# Nanobody against a Hyphomicrobiales acyltransferase: interface notes

## The surface being covered

The binder covers a patch of the target made from one face of a helix and two nearby loops. The helix presents Trp245, Ser248, His249, Asp252 and Arg256. One loop contributes Arg154; the other runs through Pro265, Asp266, Phe267 and Glu268. The patch is therefore mixed: a greasy, aromatic centre around Trp245 and Phe267, with polar and charged residues around it.

The target is 1-acyl-sn-glycerol-3-phosphate acyltransferase from Hyphomicrobiales, an enzyme family that makes phosphatidic acid, a precursor of membrane lipids. The sequence used may be only one domain of it.

Target sequence: MRQAIRLFFRLSGFFAALAVLAPPQLVLMHVPRWRFALPLIFFRFMLAILSVRTSVTGPLPERGRKSGTLLVANHVSWFDIALIGSVLPVSFMAKSEVKTWPLFGQLACLNNTLFVTRRRGRHTLHETDDLAARLLKGEIVVLFAEGTSSDGLRVLPFKSSFLSVSEGNGDICVQAMSLAYTSRHNLALGRRQRMAYGWIGDMTLVPHFLSIFAGPPLGVDLVFHQALPHHLASDRKVLAQALHWQVSHGLDGVMRGAAHSVPAPDFERS

The binder is a nanobody, numbered sequentially along the chain shown rather than by an antibody scheme.

Starting binder sequence: QVQLQESGGGLVQAGGSLRLSCAASGSTSIPSYMGWYRQAPGKQREFVAISAQGPPAYAGSVKGRFTISRDNAKNTVYLQMNSLEPEDTAVYYCNVNAGDRMYWGQGTQVTVSA

A model of the two together, with the target as the first chain:
Amino acid sequence: MRQAIRLFFRLSGFFAALAVLAPPQLVLMHVPRWRFALPLIFFRFMLAILSVRTSVTGPLPERGRKSGTLLVANHVSWFDIALIGSVLPVSFMAKSEVKTWPLFGQLACLNNTLFVTRRRGRHTLHETDDLAARLLKGEIVVLFAEGTSSDGLRVLPFKSSFLSVSEGNGDICVQAMSLAYTSRHNLALGRRQRMAYGWIGDMTLVPHFLSIFAGPPLGVDLVFHQALPHHLASDRKVLAQALHWQVSHGLDGVMRGAAHSVPAPDFERS
Amino acid sequence: QVQLQESGGGLVQAGGSLRLSCAASGSTSIPSYMGWYRQAPGKQREFVAISAQGPPAYAGSVKGRFTISRDNAKNTVYLQMNSLEPEDTAVYYCNVNAGDRMYWGQGTQVTVSA
């Protein structure tokens, strides 16, 4: 009963905010200076009605750079998008199939999403160029480098395919962050509960969306780490290693009860 | 479960040297990285050095003075600390990532007297 009432009011607030913000966003999404303003407001409102508390630690990516920032994160859930989007004016990457999803496809388009195709043979060449174009225009683009969602208790190995965007583009900043769901109803999430927040496939999206909207208050930590030195861009595997190290230590710090920004490891040049 | 045994700490005068060791046991996998952190009283734990599958990395405050090395046959990481300064006084912790999991040692005290 109480869960159904909570769900109803939160869904009503969600769609009311869309009704107010989506029409002007249809215009502003085409104006580079303002295309992130309304999404930021929407995500902050969304977290407020969902009773989500965020703790932000460490240096945020610099806004307004000539060349943007590749922001590399671990990935637990689709809700990571709302969490990160509430803090920063960022673009996300999504599979092109997402365009066809009811409601979520339209929301992704309004949120300036970079759509990528996971076809063998050609996806890394064209998609890396598309990512580079966004970054060279000064955008902050989030890359979930695990390539899939995790249980939120560990950081899976990072895929380096999109990290090649920084090779030959020395002005692009590469920075890591760690994301952790630390409490629900002021209690730490259990392993099974964290796996229920995992974004494993499209069959779990709608039930997972509804469970977030019906659920109790949620606590989340976002930990931003020191930006990596530009010389690591020449070796994407070393870059992936440095990023994974930062994200893993950031997550470990949160799990030990003390969020802290992880310094940039200055791996020696060859 | 992986167990970490740290050794080599102690008291030394400024300008002196120490060598820390950390042996990892209880794992059949080679760690993806092994490293050292330190925590001075009243301060946050800070990164010192990391050895991974490529060149090592150091915190700026210790670069040139400290050298990390590892012996993969023994799953042991070493930290050679030269030209020690009183600011290096801290508890030094071994850190290992093996099997996508993070492990920490109990720490060894390093004290550098003026």
């Amino acid at each position: 009963m109480r869960q159904a009432i909570r769900l109803f009011f939160r869904l009503s607030g969600f769609f009311a905010a869309l009704a107010v913000l989506a029409p002007p966003q249809l215009v502003l999404m085409h104006v580079p200076r303002w295309r992130f303003a309304l999404p930021l407001i929407f995500f902050r409102f969304m977290l407020a009605i969902l009773s989500v508390r965020t703790s932000v630690t460490g240096p945020l990516p610099e806004r307004g750079r000539k060349s943007g920032t590749l922001l590399v994160a671990n990935h637990v859930s689709w809700f990571d998008i709302a969490l990160i989007g509430s803090v920063l004016p960022v673009s996300f990457m999504a599979k092109s199939e997402v365009k066809t999803w009811p409601l979520f496809g339209q929301l992704a388009c309004l949120n300036n999403t970079l759509f990528v195709t996971r076809r063998r043979g050609r996806h890394t060449l064209h998609e890396t160029d598309d990512l580079a174009a966004r970054l060279l225009k000064g955008e902050i683009v989030v890359l979930f480098a695990e390539g899939t969602s995790s249980d939120g208790l560990r950081v899976l190995p990072f895929k380096s395919s999109f990290l090649s965007v920084s090779e030959g583009n020395g002005d692009i900043c590469v920075q890591a962050m760690s994301l952790a769901y630390t409490s629900r109803h002021n209690l730490a999430l259990g392993r099974r509960q964290r796996m229920a927040y995992g974004w494993i496939g499209d069959m779990t999206l709608v039930p997972h969306f509804l469970s977030i909207f019906a659920g109790p208050p949620l606590g989340v930590d976002l930990v931003f780490h020191q930006a990596l030195p530009h010389h690591l861009a020449s070796d994407r595997k070393v870059l992936a290693q440095a990023l994974h190290w930062q994200v893993s230590h950031g997550l470990d710090g949160v799990m030990r009860g003390a969020a802290h920004s992880v310094p940039a490891p200055d791996f020696e040049r060859s | 479960q992986v167990q970490l045994q740290e050794s080599g700490g102690g008291l030394v005068q400024a300008g002196g040297s120490l060598r820390l060791s950390c042996a990892a046991s209880g794992s059949t996998s080679i760690p993806s990285y092994m490293g050292w952190y330190r925590q001075a009283p009243g301060k946050q734990r800070e990164f010192v050095a990391i050895s991974a599958q490529g060149p090592p990395a150091y915190a700026g405050s210790v670069k040139g003075r400290f050298t990390i090395s590892r012996d993969n046959a023994k799953n042991t990481v070493y930290l050679q600390m030269n030209s020690l300064e009183p600011e290096d006084t801290a508890v030094y912790y071994c850190n290992v990532n093996a099997g996508d999991r993070m492990y920490w040692g109990q720490g060894t005290q390093v004290t550098v007297s003026a």

In the starting model, binder residues Tyr33, Tyr37 and Phe47 pack on target Trp245, while CDR2 lies along the Phe267 loop. CDR3 reaches Arg154 and the helix. Everything here, structures and outcomes alike, is computed from predicted models and scored at the interface; nothing has been measured. Each mutant is compared with the template, the best design so far.

## CDR3 beside Arg154, and the CDR1–CDR2 face

Honestly, the Arg101→Asn mutant looks like a large step backward in predicted binding. Arg101 sits in CDR3, close to target Arg154, so two positive charges face each other. Removing one might be expected to help, and the contacts don't explain why it doesn't. The model gives no trustworthy placement for Asn101, so its new surroundings can't be read. The template keeps Arg101.

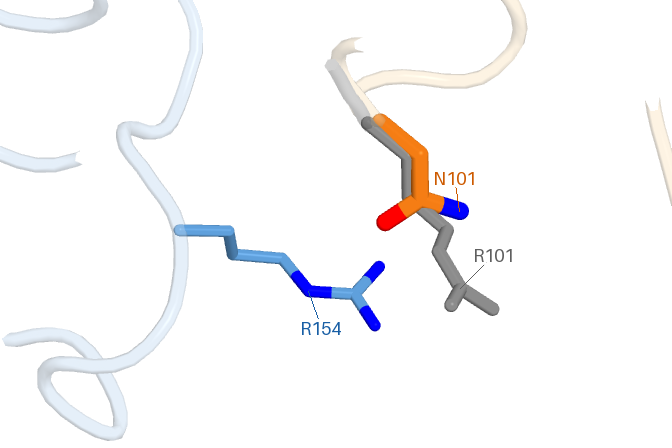
Close-up of Arg101→Asn laid onto the earlier design's pose, with the old side chain in gray, the new one in orange and the target's Arg154 in blue. In every panel, a dashed line is a polar contact in that particular model; a bond that most other predictions lack is treated as absent in the text.

Affinity class for Tyr33→Phe plus Pro55→Leu: predicted to be much improved. In CDR1, Tyr33 packs on target Trp245 and His249; Phe33 keeps both and adds Ser248. In CDR2, Pro55 packs on target Glu268, whereas Leu55 packs on Val238 instead. A likely reason is that a greasy leucine is better matched to valine than proline is to a charged glutamate. The two replacements arrive together, so neither can claim the gain. Both are carried forward in the new template.

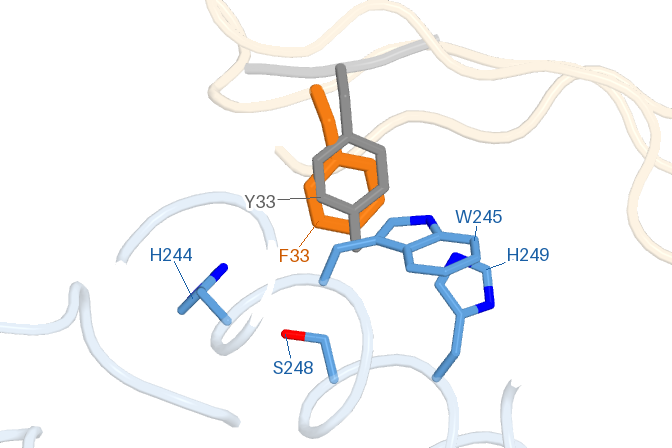
Close-up of Tyr33→Phe, with target residues His244, Trp245, Ser248 and His249 drawn.

## CDR3 against the helix and the Arg154 loop

It seems that Asn95→Tyr, when placed in the template, is strongly unfavorable to predicted binding. Asn95, in CDR3, hydrogen-bonds to target His249. The tyrosine has no reliable modelled position, so there are no new contacts to weigh against that lost link. Tyrosine is much larger than asparagine, and lack of room is a plausible cause. The template stays as it was.

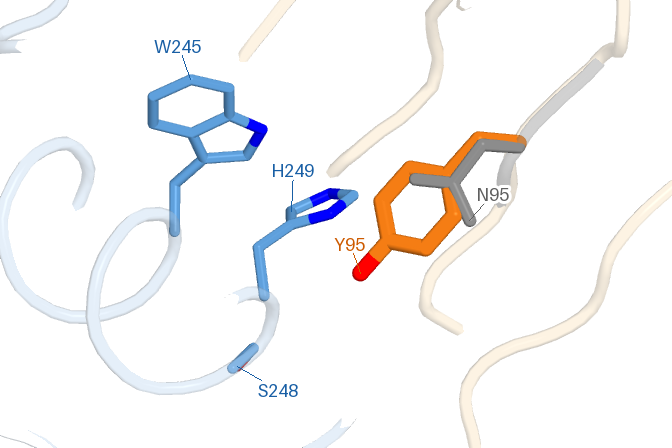
Close-up of Asn95→Tyr laid onto the earlier design's pose, with target residues Trp245, Ser248 and His249 drawn.

For this binder, Asp100→Thr plus Arg101→Tyr is predicted to be binding-neutral. Asp100 packs on target Arg154, Leu156 and Pro157. Thr100 still packs on Leu156 and Pro157, and meets Arg154 through a hydrogen bond. Next to it, Tyr101 packs on Arg154, where Arg101 had only brought a like charge close. The pair stays engaged with the same stretch of loop, which may be why little changes overall. The template is kept, with Asp100 and Arg101.

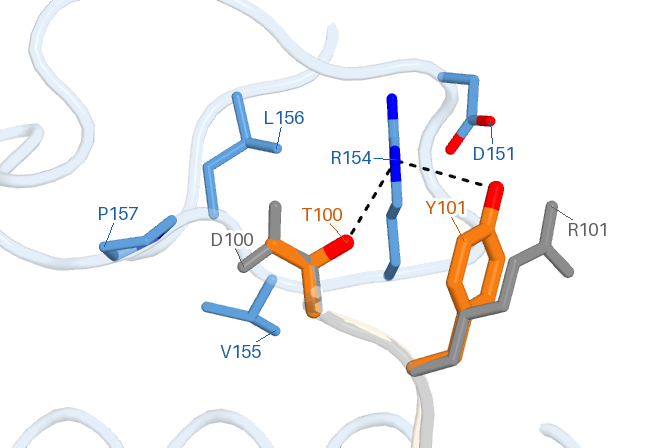
Close-up of Asp100→Thr and Arg101→Tyr, with target residues Asp151, Arg154, Val155, Leu156 and Pro157 drawn.

## CDR2 position 55

Honestly, the Leu55→Phe mutant looks like a step backward in the predictions. Leu55 packs on target Val238. Phe55 holds that contact and adds Phe267, so a simple tally of neighbors would point the other way. The contacts don't account for the loss; the bulkier ring may fit less comfortably here. Leu55 remains in the template.

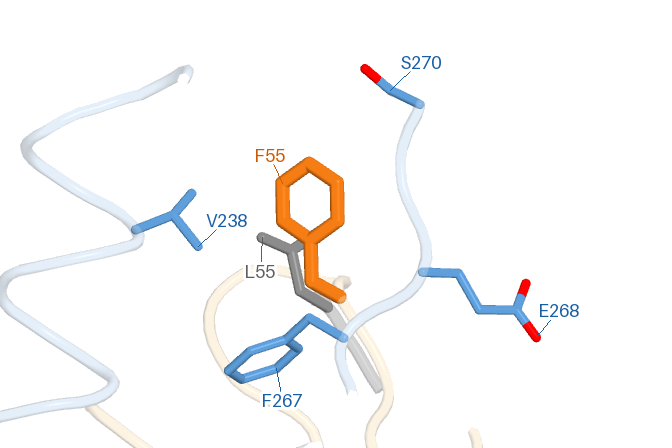
Close-up of Leu55→Phe, with target residues Val238, Phe267, Glu268 and Ser270 drawn.

## CDR3 positions 100 and 102

Affinity class for Met102→His: predicted to be badly compromised. Met102 lies in CDR3 and packs on target Ser248, His249 and Asp252, all on the helix. His102 can't be placed with confidence, so its contacts are unknown. One plausible reason is shape: methionine's flexible chain can settle against an uneven surface in ways a rigid ring can't. The template keeps Met102.

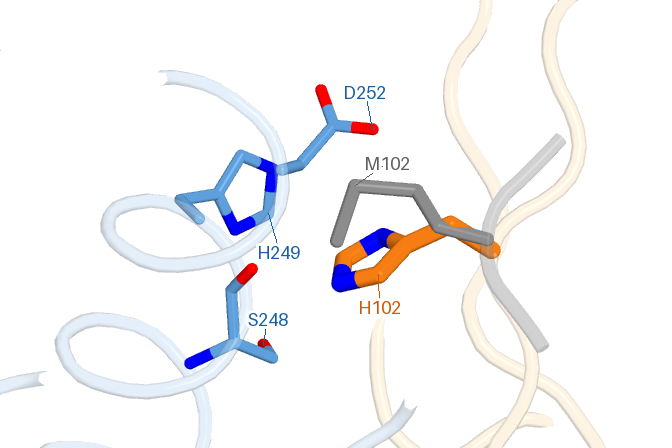
Close-up of Met102→His, with target residues Ser248, His249 and Asp252 drawn.

It seems that Asp100→Gly plus Met102→Phe, when placed in the template, is very unfavorable to predicted binding. Before the change, Asp100 packs on target Arg154, Leu156 and Pro157, and Met102 on Ser248, His249 and Asp252. Neither new residue has a dependable modelled position. A stiff ring at 102 is again a possible cause, but this mutant can't separate it from the glycine. Neither replacement is carried forward.

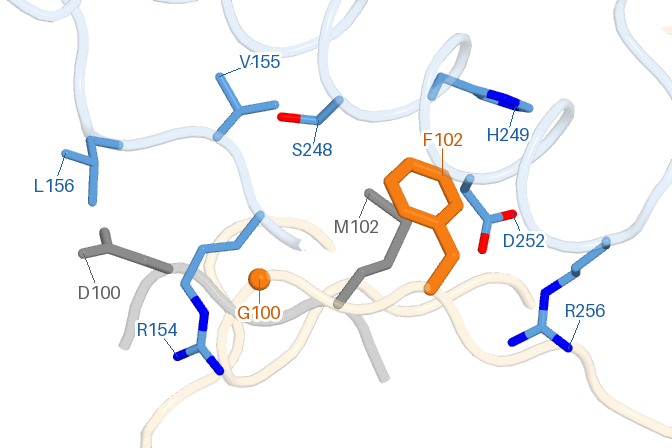
Close-up of Met102→Phe and Asp100→Gly, with target residues Arg154, Val155, Leu156, Ser248, His249, Asp252 and Arg256 drawn.

## CDR2 along the Phe267 loop

For this binder, Pro56→Ile is predicted to help binding. Position 56 is in CDR2, where the backbone pairs with the backbone of target Glu268. That hydrogen bond survives the change, and the isoleucine side chain also packs on Ser270. Nearby, Gly54 gains backbone hydrogen bonds to Ser270, and Leu55 now touches Gln241. The larger nonpolar side chain probably helps by covering more of the loop. Ile56 joins the template.

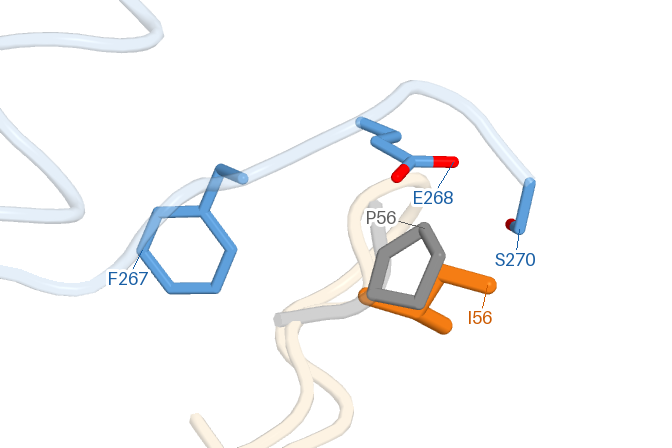
Close-up of Pro56→Ile, with target residues Phe267, Glu268 and Ser270 drawn.

Honestly, the Ala57→Pro mutant looks like a major step backward in predicted affinity. Ala57, at the end of CDR2, packs on target Pro265, Asp266 and Phe267. Pro57 keeps Pro265 and Phe267 but loses Asp266. The wider effect is on its neighbors: Ile50 and Ala52 both lose Phe267, and Leu55 loses Arg269, while Phe47 picks up Pro265. Loosening the grip on Phe267 is the likeliest cost. Ala57 stays in the template.

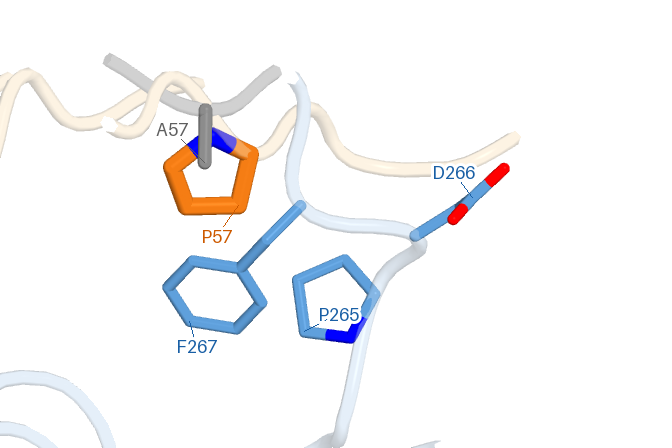
Close-up of Ala57→Pro, with target residues Pro265, Asp266 and Phe267 drawn.

Affinity class for Ile50→Leu plus Leu55→Asp: severely compromised, by prediction. Leu50 packs on target Trp245 and Phe267 just as Ile50 did. Asp55 retains only Phe267, giving up Val238, Gln241 and Arg269. The backbone pairing between Gly54 and Ser270 also goes, as does the Ile56 contact with Ser270. A charged side chain is a poor match for Val238 and Phe267, which makes Asp55 the likelier culprit, though the pair was not split. The template is unchanged.

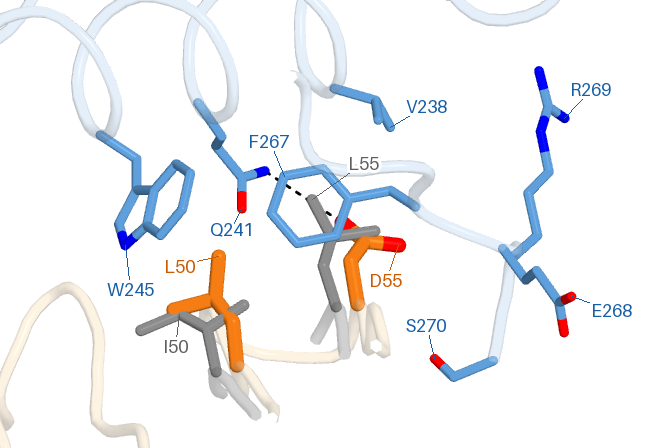
Close-up of Leu55→Asp and Ile50→Leu, with target residues Val238, Gln241, Trp245, Phe267, Glu268, Arg269 and Ser270 drawn.

## CDR3 positions 97 and 101

It seems that Asn97→Arg plus Arg101→Asn, when placed in the template, is inconsequential for predicted binding. Asn97 makes only slight contact with target His244 and Ser248. Arg97 hydrogen-bonds to both, and to the backbone of Val155. Against that, Arg101 had formed a salt bridge with Asp151 and packed on Arg154, while Asn101 holds nothing steadily. Gains at one position may offset losses at the other. Arg101→Asn alone did far worse in an earlier template, so Arg97 could be compensating, but the background differs too. The template keeps Asn97 and Arg101.

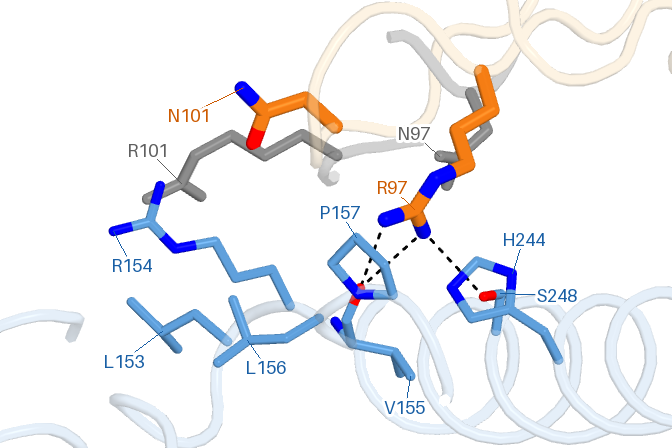
Close-up of Asn97→Arg and Arg101→Asn, with target residues Leu153, Arg154, Val155, Leu156, Pro157, His244 and Ser248 drawn.

## CDR2 positions 50 and 57

For this binder, Ile50→Met plus Ala57→Trp is binding-neutral as modelled. Met50 still packs on target Trp245 and Phe267. Trp57 covers everything Ala57 did (Pro265, Asp266 and Phe267) and extends to Trp245 and Ala264. Elsewhere, binder Trp104 loses its packing on His249, which may cancel some of the benefit. The template retains Ile50 and Ala57.

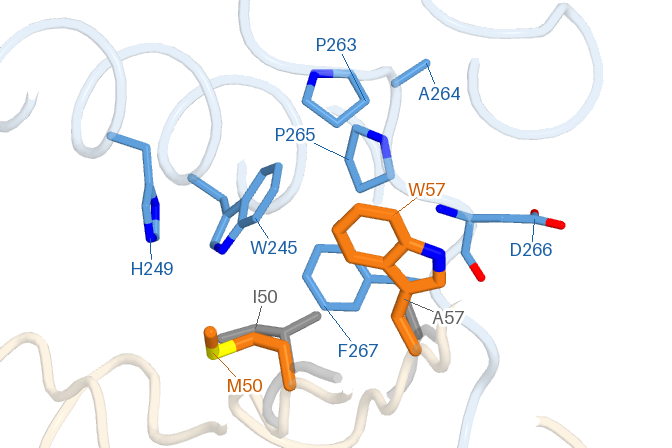
Close-up of Ala57→Trp and Ile50→Met, with target residues Trp245, His249, Pro263, Ala264, Pro265, Asp266 and Phe267 drawn.

Honestly, the Ala57→Ile mutant looks like a steep step backward in the computed ranking. Ile57 packs on target Trp245, Pro265 and Phe267, dropping Asp266. Leu55, Tyr58 and Lys63 each gain a packing contact, yet Ile50 and Ala52 lose Phe267, and Gly54 loses its backbone pairing with Ser270. As with proline here, weaker contact between the neighbors and Phe267 is a reasonable explanation; the tryptophan mutant kept Phe267 in contact with position 50. Ala57 stays.

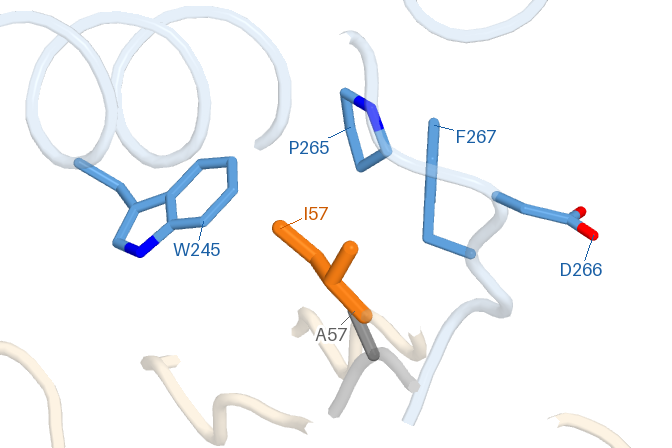
Close-up of Ala57→Ile, with target residues Trp245, Pro265, Asp266 and Phe267 drawn.

## CDR3 positions 97 and 100

Affinity class for Asn97→Pro: heavily compromised in the predictions. The light touch of Asn97 on target His244 and Ser248 becomes an equally light one on Trp245. Phe33 loses Ser248 and Leu55 loses Gln241, but the neutral Arg97 mutant lost those too, so they can't be the whole story. Proline's rigidity may hold the loop in a less suitable shape. Asn97 stays in the template.

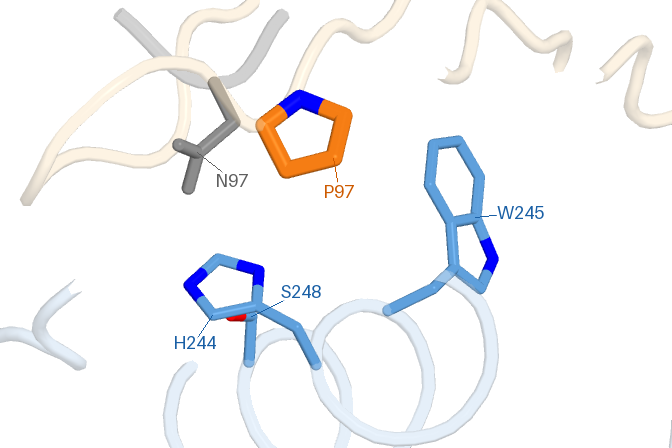
Close-up of Asn97→Pro, with target residues His244, Trp245 and Ser248 drawn.

It seems that Asp100→Gly, when placed in the template, is favorable to predicted binding. Asp100 packs on target Arg154 and Leu156. Gly100 gives up that side-chain packing, and its backbone pairs with the backbone of Val155 instead. In CDR2, the backbone of Gln53 gains a hydrogen bond to Gln241. With no side chain in the way, glycine probably lets the two backbones come together. The same glycine appeared earlier in a poor mutant alongside Phe102, which casts more suspicion on the phenylalanine, though the template has since changed. Gly100 is carried forward.

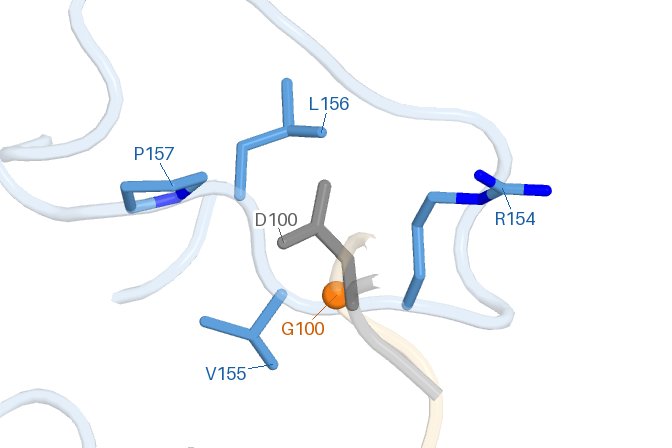
Close-up of Asp100→Gly, with target residues Arg154, Val155, Leu156 and Pro157 drawn.

## The best design

The best design overall carries Phe33, Leu55, Ile56 and Gly100, and is predicted to bind far better than the starting nanobody. Whether it binds in reality is unknown.

Final binder sequence: QVQLQESGGGLVQAGGSLRLSCAASGSTSIPSFMGWYRQAPGKQREFVAISAQGLIAYAGSVKGRFTISRDNAKNTVYLQMNSLEPEDTAVYYCNVNAGGRMYWGQGTQVTVSA

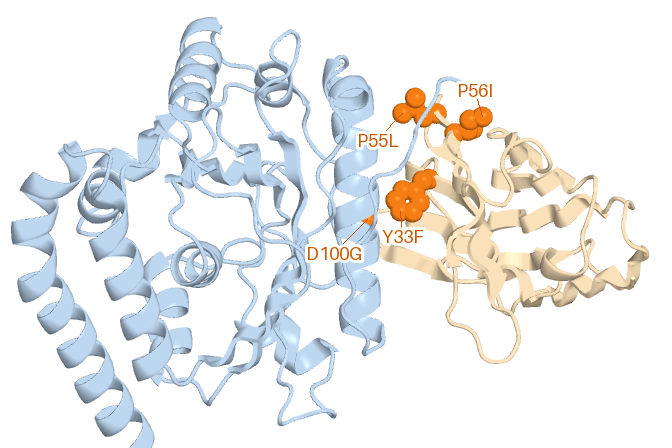
The whole final complex, with the target in pale blue, the binder in pale orange and the side chains that differ from the start shown as orange spheres.

## What this target wants from a binder

The predictions favor a nonpolar CDR2 surface against Val238 and Phe267. Leucine suits position 55 better than phenylalanine, and aspartate looks poor there, though it was tried only with a second change. Isoleucine suits 56. Position 57 favors small alanine; proline and isoleucine are best avoided, while tryptophan was tolerated alongside Met50.

On the helix, Phe33 belongs to a favorable pair, so its own share is uncertain. Asn95 offers a polar link to His249 that tyrosine doesn't replace. Flexible, nonpolar Met102 is preferred over histidine, and probably over phenylalanine.

Near Arg154, glycine at 100 favors backbone pairing with Val155. Arg101 can bridge to Asp151 and is risky to replace alone with asparagine, although asparagine or tyrosine was tolerated there with a partner change. At 97, proline is best avoided.

Lys63, opposite Asp266, and Trp104, against His249 and Asp252, also support the modelled interface, but neither was varied, so their importance is an inference from contacts alone.